# Nanobody side chains at a helical face of a DUF1232 protein

The DUF1232 domain-containing protein from Flexivirga presented a mixed surface: a largely helical site with nonpolar side chains among charged, mostly acidic ones. A nanobody binding there had to cover the nonpolar groups without leaving buried charges unpaired.

Target sequence (possibly one domain of the protein): MGDAIEGIGLARLLASASFRRSREVAAQLAGDAAGLRQLLADVERKVFAVGSLTSSPRGVHVDIAGAMVEAHLEELTEPGLTAERRAVLTSDPRPRVVIAALHYLVTERDVVPDWLPTGHLDDLLVLQWASDVARGDLPLV

Starting nanobody: QVQLQESGGGLVQAGGSLRLSCAASGSDFSRDPMGWYRQAPGKQREFVAISDGGPLYYAGSVKGRFTISRDNAKNTVYLQMNSLEPEDTAVYYCNVLRNNVLYWGQGTQVTVSA

Here is the predicted structure of the unmutated complex.
Amino acid sequence: MGDAIEGIGLARLLASASFRRSREVAAQLAGDAAGLRQLLADVERKVFAVGSLTSSPRGVHVDIAGAMVEAHLEELTEPGLTAERRAVLTSDPRPRVVIAALHYLVTERDVVPDWLPTGHLDDLLVLQWASDVARGDLPLV
Amino acid sequence: QVQLQESGGGLVQAGGSLRLSCAASGSDFSRDPMGWYRQAPGKQREFVAISDGGPLYYAGSVKGRFTISRDNAKNTVYLQMNSLEPEDTAVYYCNVLRNNVLYWGQGTQVTVSA
Repeated sequence: MGDAIEGIGLARLLASASFRRSREVAAQLAGDAAGLRQLLADVERKVFAVGSLTSSPRGVHVDIAGAMVEAHLEELTEPGLTAERRAVLTSDPRPRVVIAALHYLVTERDVVPDWLPTGHLDDLLVLQWASDVARGDLPLV
Repeated sequence: QVQLQESGGGLVQAGGSLRLSCAASGSDFSRDPMGWYRQAPGKQREFVAISDGGPLYYAGSVKGRFTISRDNAKNTVYLQMNSLEPEDTAVYYCNVLRNNVLYWGQGTQVTVSA
């Protein structure tokens, strides 16, 4: 029920130039430990600046996504990481979707005009979709 | 309507342990994220740990010291807190995210003395 309505809006978001850029950045960041640390710092800064995020459903999804990226980062920096394992980690599309969603969150300021009361729904939809994909509840597109 | 009740808080010396519990009213939260947040005086409420229907997520500051677990039969989530530090002093809140509505408990005080 909600999937059909959100699916129409979500499909436009996923095809948007802004989210396509975020997917491109995520592909570059997937193996970049320093870049991922910077992304997480940017997310923390965004959450602090938008105080309502810390006690809202959107904030829970941000926290989950951040924790997923931290887990990915920990695997990338694990002592004894083999080149084969690193290649598997960096090619995994599930962390990439989450990284893209977080990058979209931190750059969304220019995508949605500040006068729209629904402007923050876009990144909530993207974050929820990314979490569902990462859990294996939804297929990759 | 969901009601959450935390328990297990208290005063403990640094290096000690506490186990928090949070029981949720209602039925079958197995697919709903449930977790723990905390708020120290003068700070914003911050993420501690979330159980997301299977996967477990932790804040970096507590990873390795805190363990979240869930008993779906009892609609209860637990937080085992080991190696406590004075910086862990806060009111700890349980929450559940169901149908895009976030429900909070009233909190339980944890105080870690030096």

No binder was made or assayed, and all structures and binding effects are computed. Numbering is sequential along each chain. Each step altered the best design so far, called the template, and was compared with it.

## Step 1: aspartate in place of Asn95, arginine in place of Leu97

These CDR3 swaps gave a predicted loss. Binder Leu97 had packed against target Pro57 and Val60; arginine kept Val60 and hydrogen-bonded to the target's Ser56 backbone. Binder Leu102 lost its packing on Ser56 and Pro57, while position 95 had no steady contact in either form. Disturbed nonpolar packing may have outweighed the new bond, but neither swap was isolated.

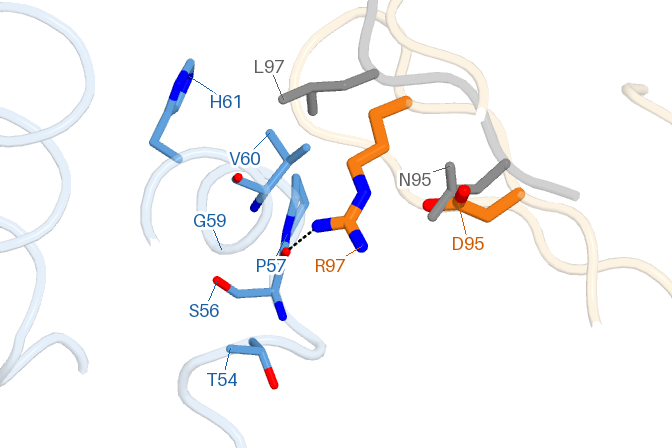
Binder Arg97 and Asp95 near target Ser56, Pro57 and Val60, with old side chains gray, new ones orange and target residues blue. These views use one predicted model apiece and draw its polar contacts as dashes; the text follows the consensus of the predictions, so the two can differ.

## Step 2: arginine in place of Tyr57

Predicted affinity was about unchanged, and the template stayed. The CDR2 tyrosine had lain against target Ile64, Ala67 and Met68. In a shifted pose, arginine formed a salt bridge with target Asp63 and packed along Gly66, Ala67 and Glu70. The charge pairing apparently just offset the nonpolar contact given up.

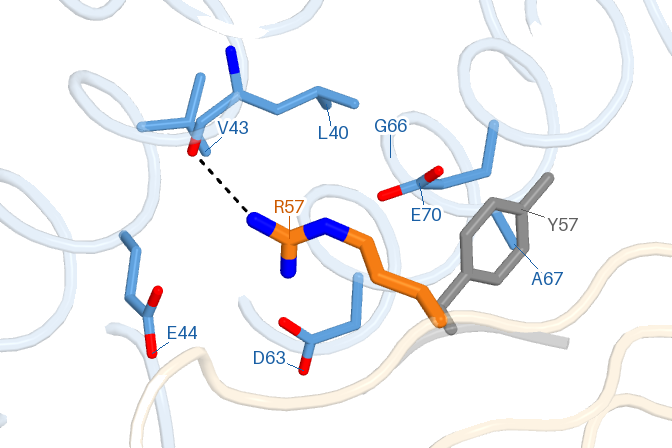
Arginine in place of binder Tyr57 near target Asp63, Ala67 and Glu70, with the old binder laid onto the new pose.

## Step 3: tryptophan in place of Ile50

This swap was predicted to impair binding severely. Binder Ile50, in CDR2, had rested on target Ile64, whereas the variant could not be placed reliably. The indole may have been too bulky.

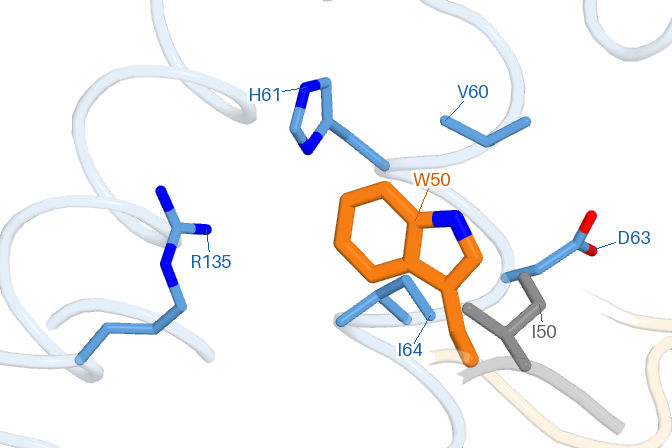
Tryptophan in place of binder Ile50 near target Val60, Asp63 and Ile64.

## Step 4: isoleucine in place of Tyr57, serine in place of Asn95

The pair underperformed badly in silico, and no dependable complex emerged. Isoleucine might not have spanned target Ile64, Ala67 and Met68 as the ring had. Binder Asn95 had no steady target contact, but its swap could also have contributed.

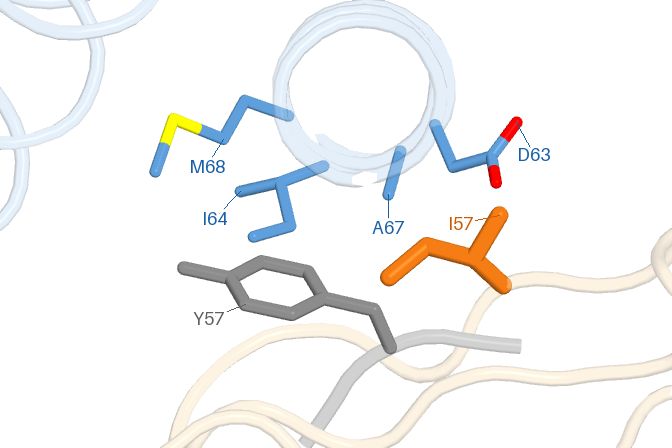
Isoleucine in place of binder Tyr57 near target Ile64, Ala67 and Met68.

## Step 5: proline in place of Ile50

Predicted affinity was far lower, and the binding mode was uncertain. Proline has less reach toward target Ile64 and can distort a strand. With step 3, this suggested a position sensitive to both size and shape.

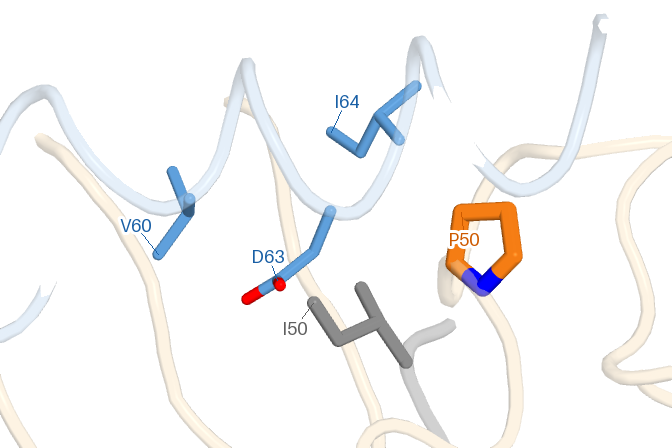
Proline in place of binder Ile50 near target Val60, Asp63 and Ile64.

## Step 6: arginines in place of Leu56 and Tyr57

The double swap gave a predicted gain and became the template. As the pose shifted, binder Arg57 left the tyrosine's patch to pack along target Gly66, Ala67 and Glu70 and hydrogen-bond to the Leu40 backbone. Binder Arg31 paired with target Asp137, and binder Pro33 met target Arg135.

Binder Leu56 had made no steady contact, and Arg56 only grazed target Ala67 and Glu70. Yet Arg57 alone had been neutral, so Arg56 mattered in this pairing, perhaps by adding positive charge near an acidic surface.

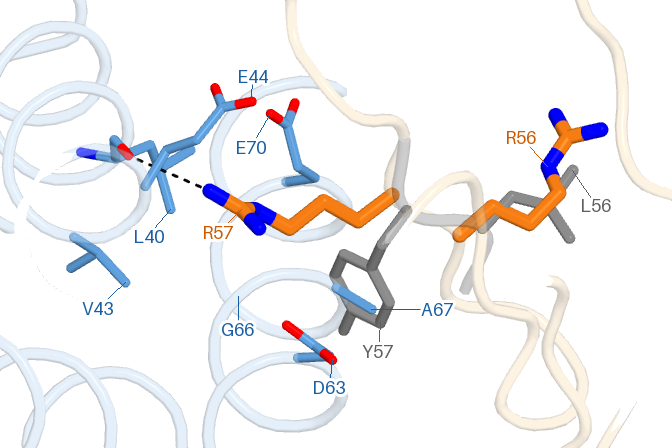
Arginines in place of binder Leu56 and Tyr57 near target Leu40, Ala67 and Glu70, with the old binder laid onto the new pose.

## Step 7: valine in place of Pro55

A large predicted loss followed. The CDR2 proline had contacted target Ala67 and Ala71, and valine retained only Ala71. Proline's compact ring may have suited these small side chains while stiffening the loop.

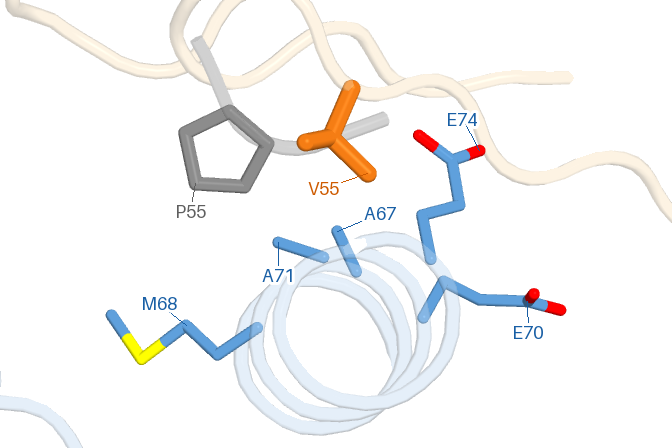
Valine in place of binder Pro55 near target Ala67 and Ala71.

## Step 8: lysine in place of Leu97

The variant was inferior by the score. Leucine had packed on target Val60 and His61; lysine lay along His61 and Ile64, hydrogen-bonded to Ser131 and formed a salt bridge with Asp132. Elsewhere, binder Leu102 lost target Pro57, and binder Lys63 lost its salt bridge to target Glu70. As in step 1, new polar bonds seemed not to repay the disruption.

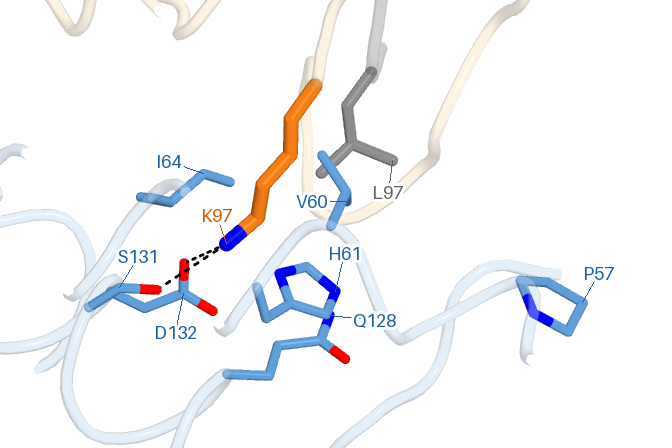
Lysine in place of binder Leu97 near target His61, Ser131 and Asp132.

## Step 9: threonine in place of Tyr58

This CDR2 swap outperformed the template in silico and was carried forward. Neither side chain touched the target steadily. Binder Tyr37 regained packing on target Asp63, while binder Leu97 and Trp104 lost target His61 and Ser55, respectively. These changes did not clearly explain the result.

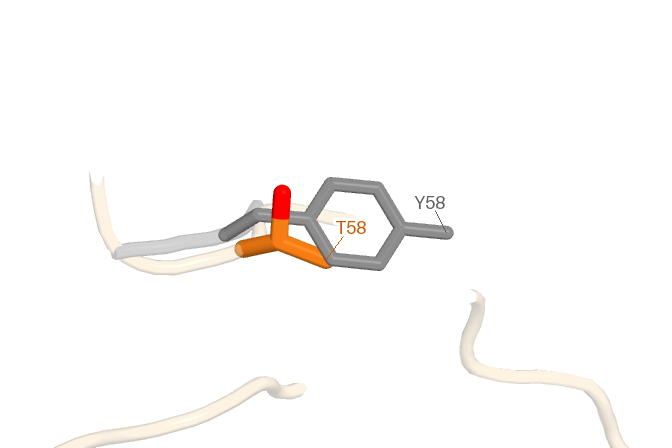
Threonine in place of binder Tyr58, with no target residue close enough to be drawn.

## Step 10: tryptophan in place of Arg56

Predicted affinity was lower. Like arginine, tryptophan merely brushed target Ala67 and Glu70, while binder Tyr37 and Ile50 lost their packing on target Asp63 and Ile64, respectively. Arginine's advantage over both leucine and tryptophan was consistent with a role for charge.

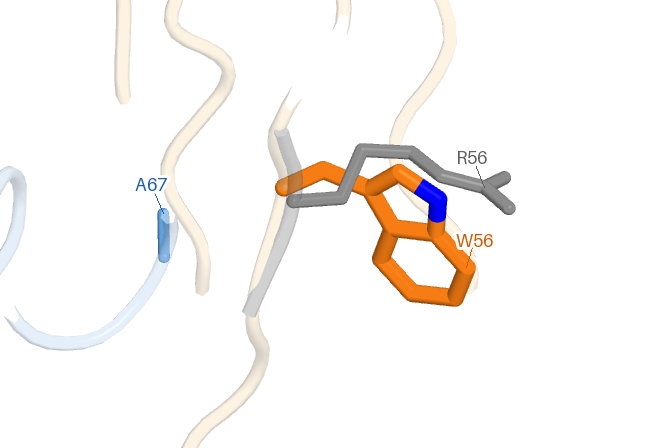
Tryptophan in place of binder Arg56 near target Ala67.

## Step 11: tyrosine in place of Arg57

Restoring the original residue produced a large predicted loss. The pose moved, and tyrosine settled on target Ala67 and Met68 instead of arginine's track along Gly66, Ala67 and Glu70. Binder Arg31 and Pro33 lost their hold on target Arg135. Although neutral in the starting design, Arg57 now appeared to support the whole arrangement.

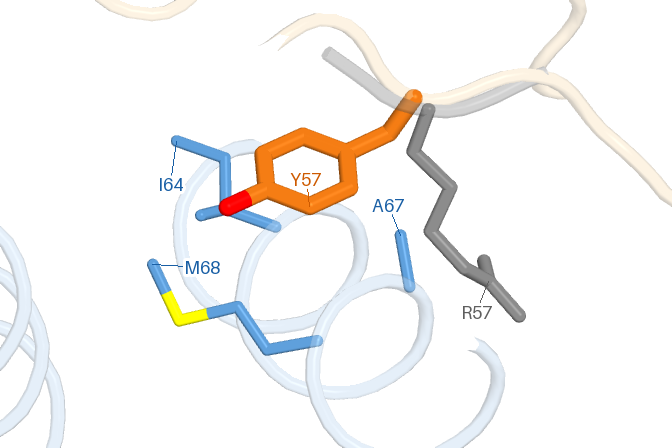
Tyrosine in place of binder Arg57 near target Ile64, Ala67 and Met68, with the old binder laid onto the new pose.

## Step 12: threonine in place of Pro55

The variant was far inferior by the score. Threonine kept both of proline's partners, target Ala67 and Ala71, so contacts did not explain the drop. Together with the valine result, it pointed to proline's ring and backbone constraint.

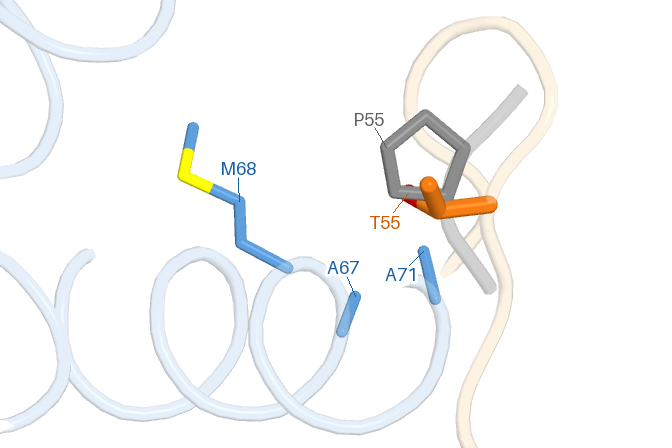
Threonine in place of binder Pro55 near target Ala67 and Ala71.

## Step 13: leucine in place of Asp52

This CDR2 swap was predicted to improve binding and entered the template. Aspartate had formed a salt bridge with target Arg135. Leucine instead covered target Ile64, Ala67 and Met68, the patch that binder Tyr57 had originally occupied. Burying that nonpolar surface was probably worth more than the ion pair.

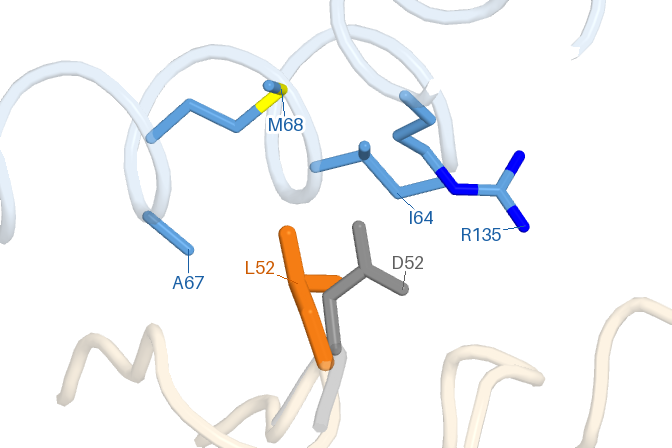
Leucine in place of binder Asp52 near target Ile64, Ala67, Met68 and Arg135.

## Step 14: serine in place of Arg31

The swap was roughly neutral in silico and was not kept. The CDR1 arginine had made backbone-mediated hydrogen bonds with target Arg135, which serine touched only lightly. Those bonds apparently contributed little on balance.

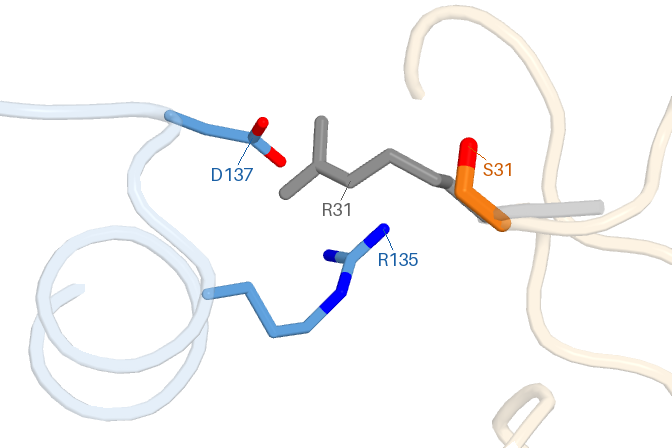
Serine in place of binder Arg31 near target Arg135 and Asp137.

## Step 15: isoleucine in place of Leu52, valine in place of Arg57

Together these swaps were predicted to impair binding greatly. Of leucine's partners, isoleucine retained only target Met68. In this template, binder Arg57 had packed on target Leu40, Gly66 and Ala67 and formed salt bridges with Glu44 and Glu70; valine merely packed on Ala67 and Glu70. Binder Pro55 also lost target Ala67. Either swap, or both, could have been responsible.

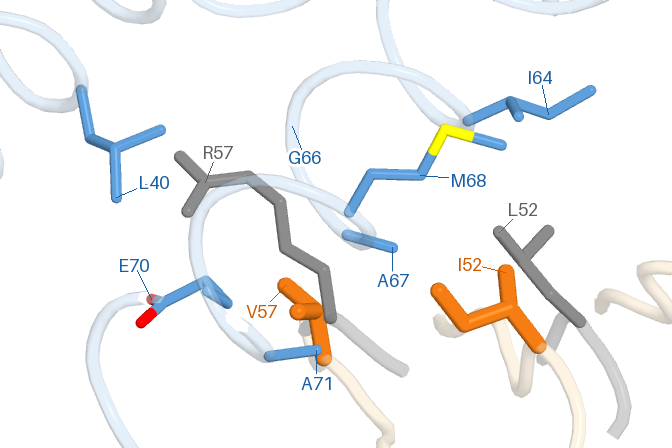
Binder Ile52 and Val57 near target Leu40, Ile64, Ala67, Met68 and Glu70.

## The resulting design

The best design came from step 13 and carried Leu52, Arg56, Arg57 and Thr58. It was far superior to the start by the score, and its interface was modelled with confidence.

Final nanobody: QVQLQESGGGLVQAGGSLRLSCAASGSDFSRDPMGWYRQAPGKQREFVAISLGGPRRTAGSVKGRFTISRDNAKNTVYLQMNSLEPEDTAVYYCNVLRNNVLYWGQGTQVTVSA

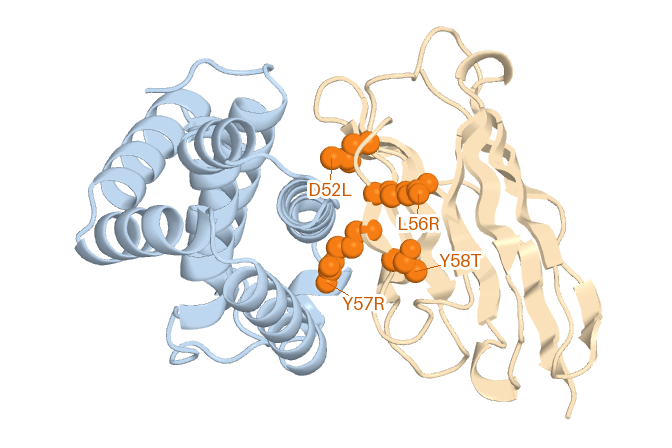
The final complex, with the target pale blue, the binder pale orange and side chains that differ from the start as orange spheres.

## What the predictions favored

CDR2 carried much of the interface. The predictions favored aliphatic side chains over the target's nonpolar patch: binder Ile50 against Asp63 and Ile64, and binder Leu52 across Ile64, Ala67 and Met68. Binder Pro55 suited target Ala67 and Ala71. A long, positive side chain at binder position 57 reached target Glu44 and Glu70, best accompanied by Arg56. Threonine was preferred to tyrosine at 58, for unclear reasons.

Around this core, binder Tyr37 and Phe47 met target Asp63, binder Pro33 met Ile64 and Arg135, binder Leu102 covered Val60, and binder Lys63 paired with Glu70. The binder's Gly60 backbone hydrogen-bonded to target Glu44, and position 31 tolerated serine.

The predictions disfavored tryptophan or proline at binder position 50, valine or threonine at 55, tryptophan at 56, removal of Arg57 once Arg56 was present, and a positive charge at 97. Positive charge was favored beside the target's Glu44 and Glu70, and close nonpolar packing over Ile64, Ala67 and Met68.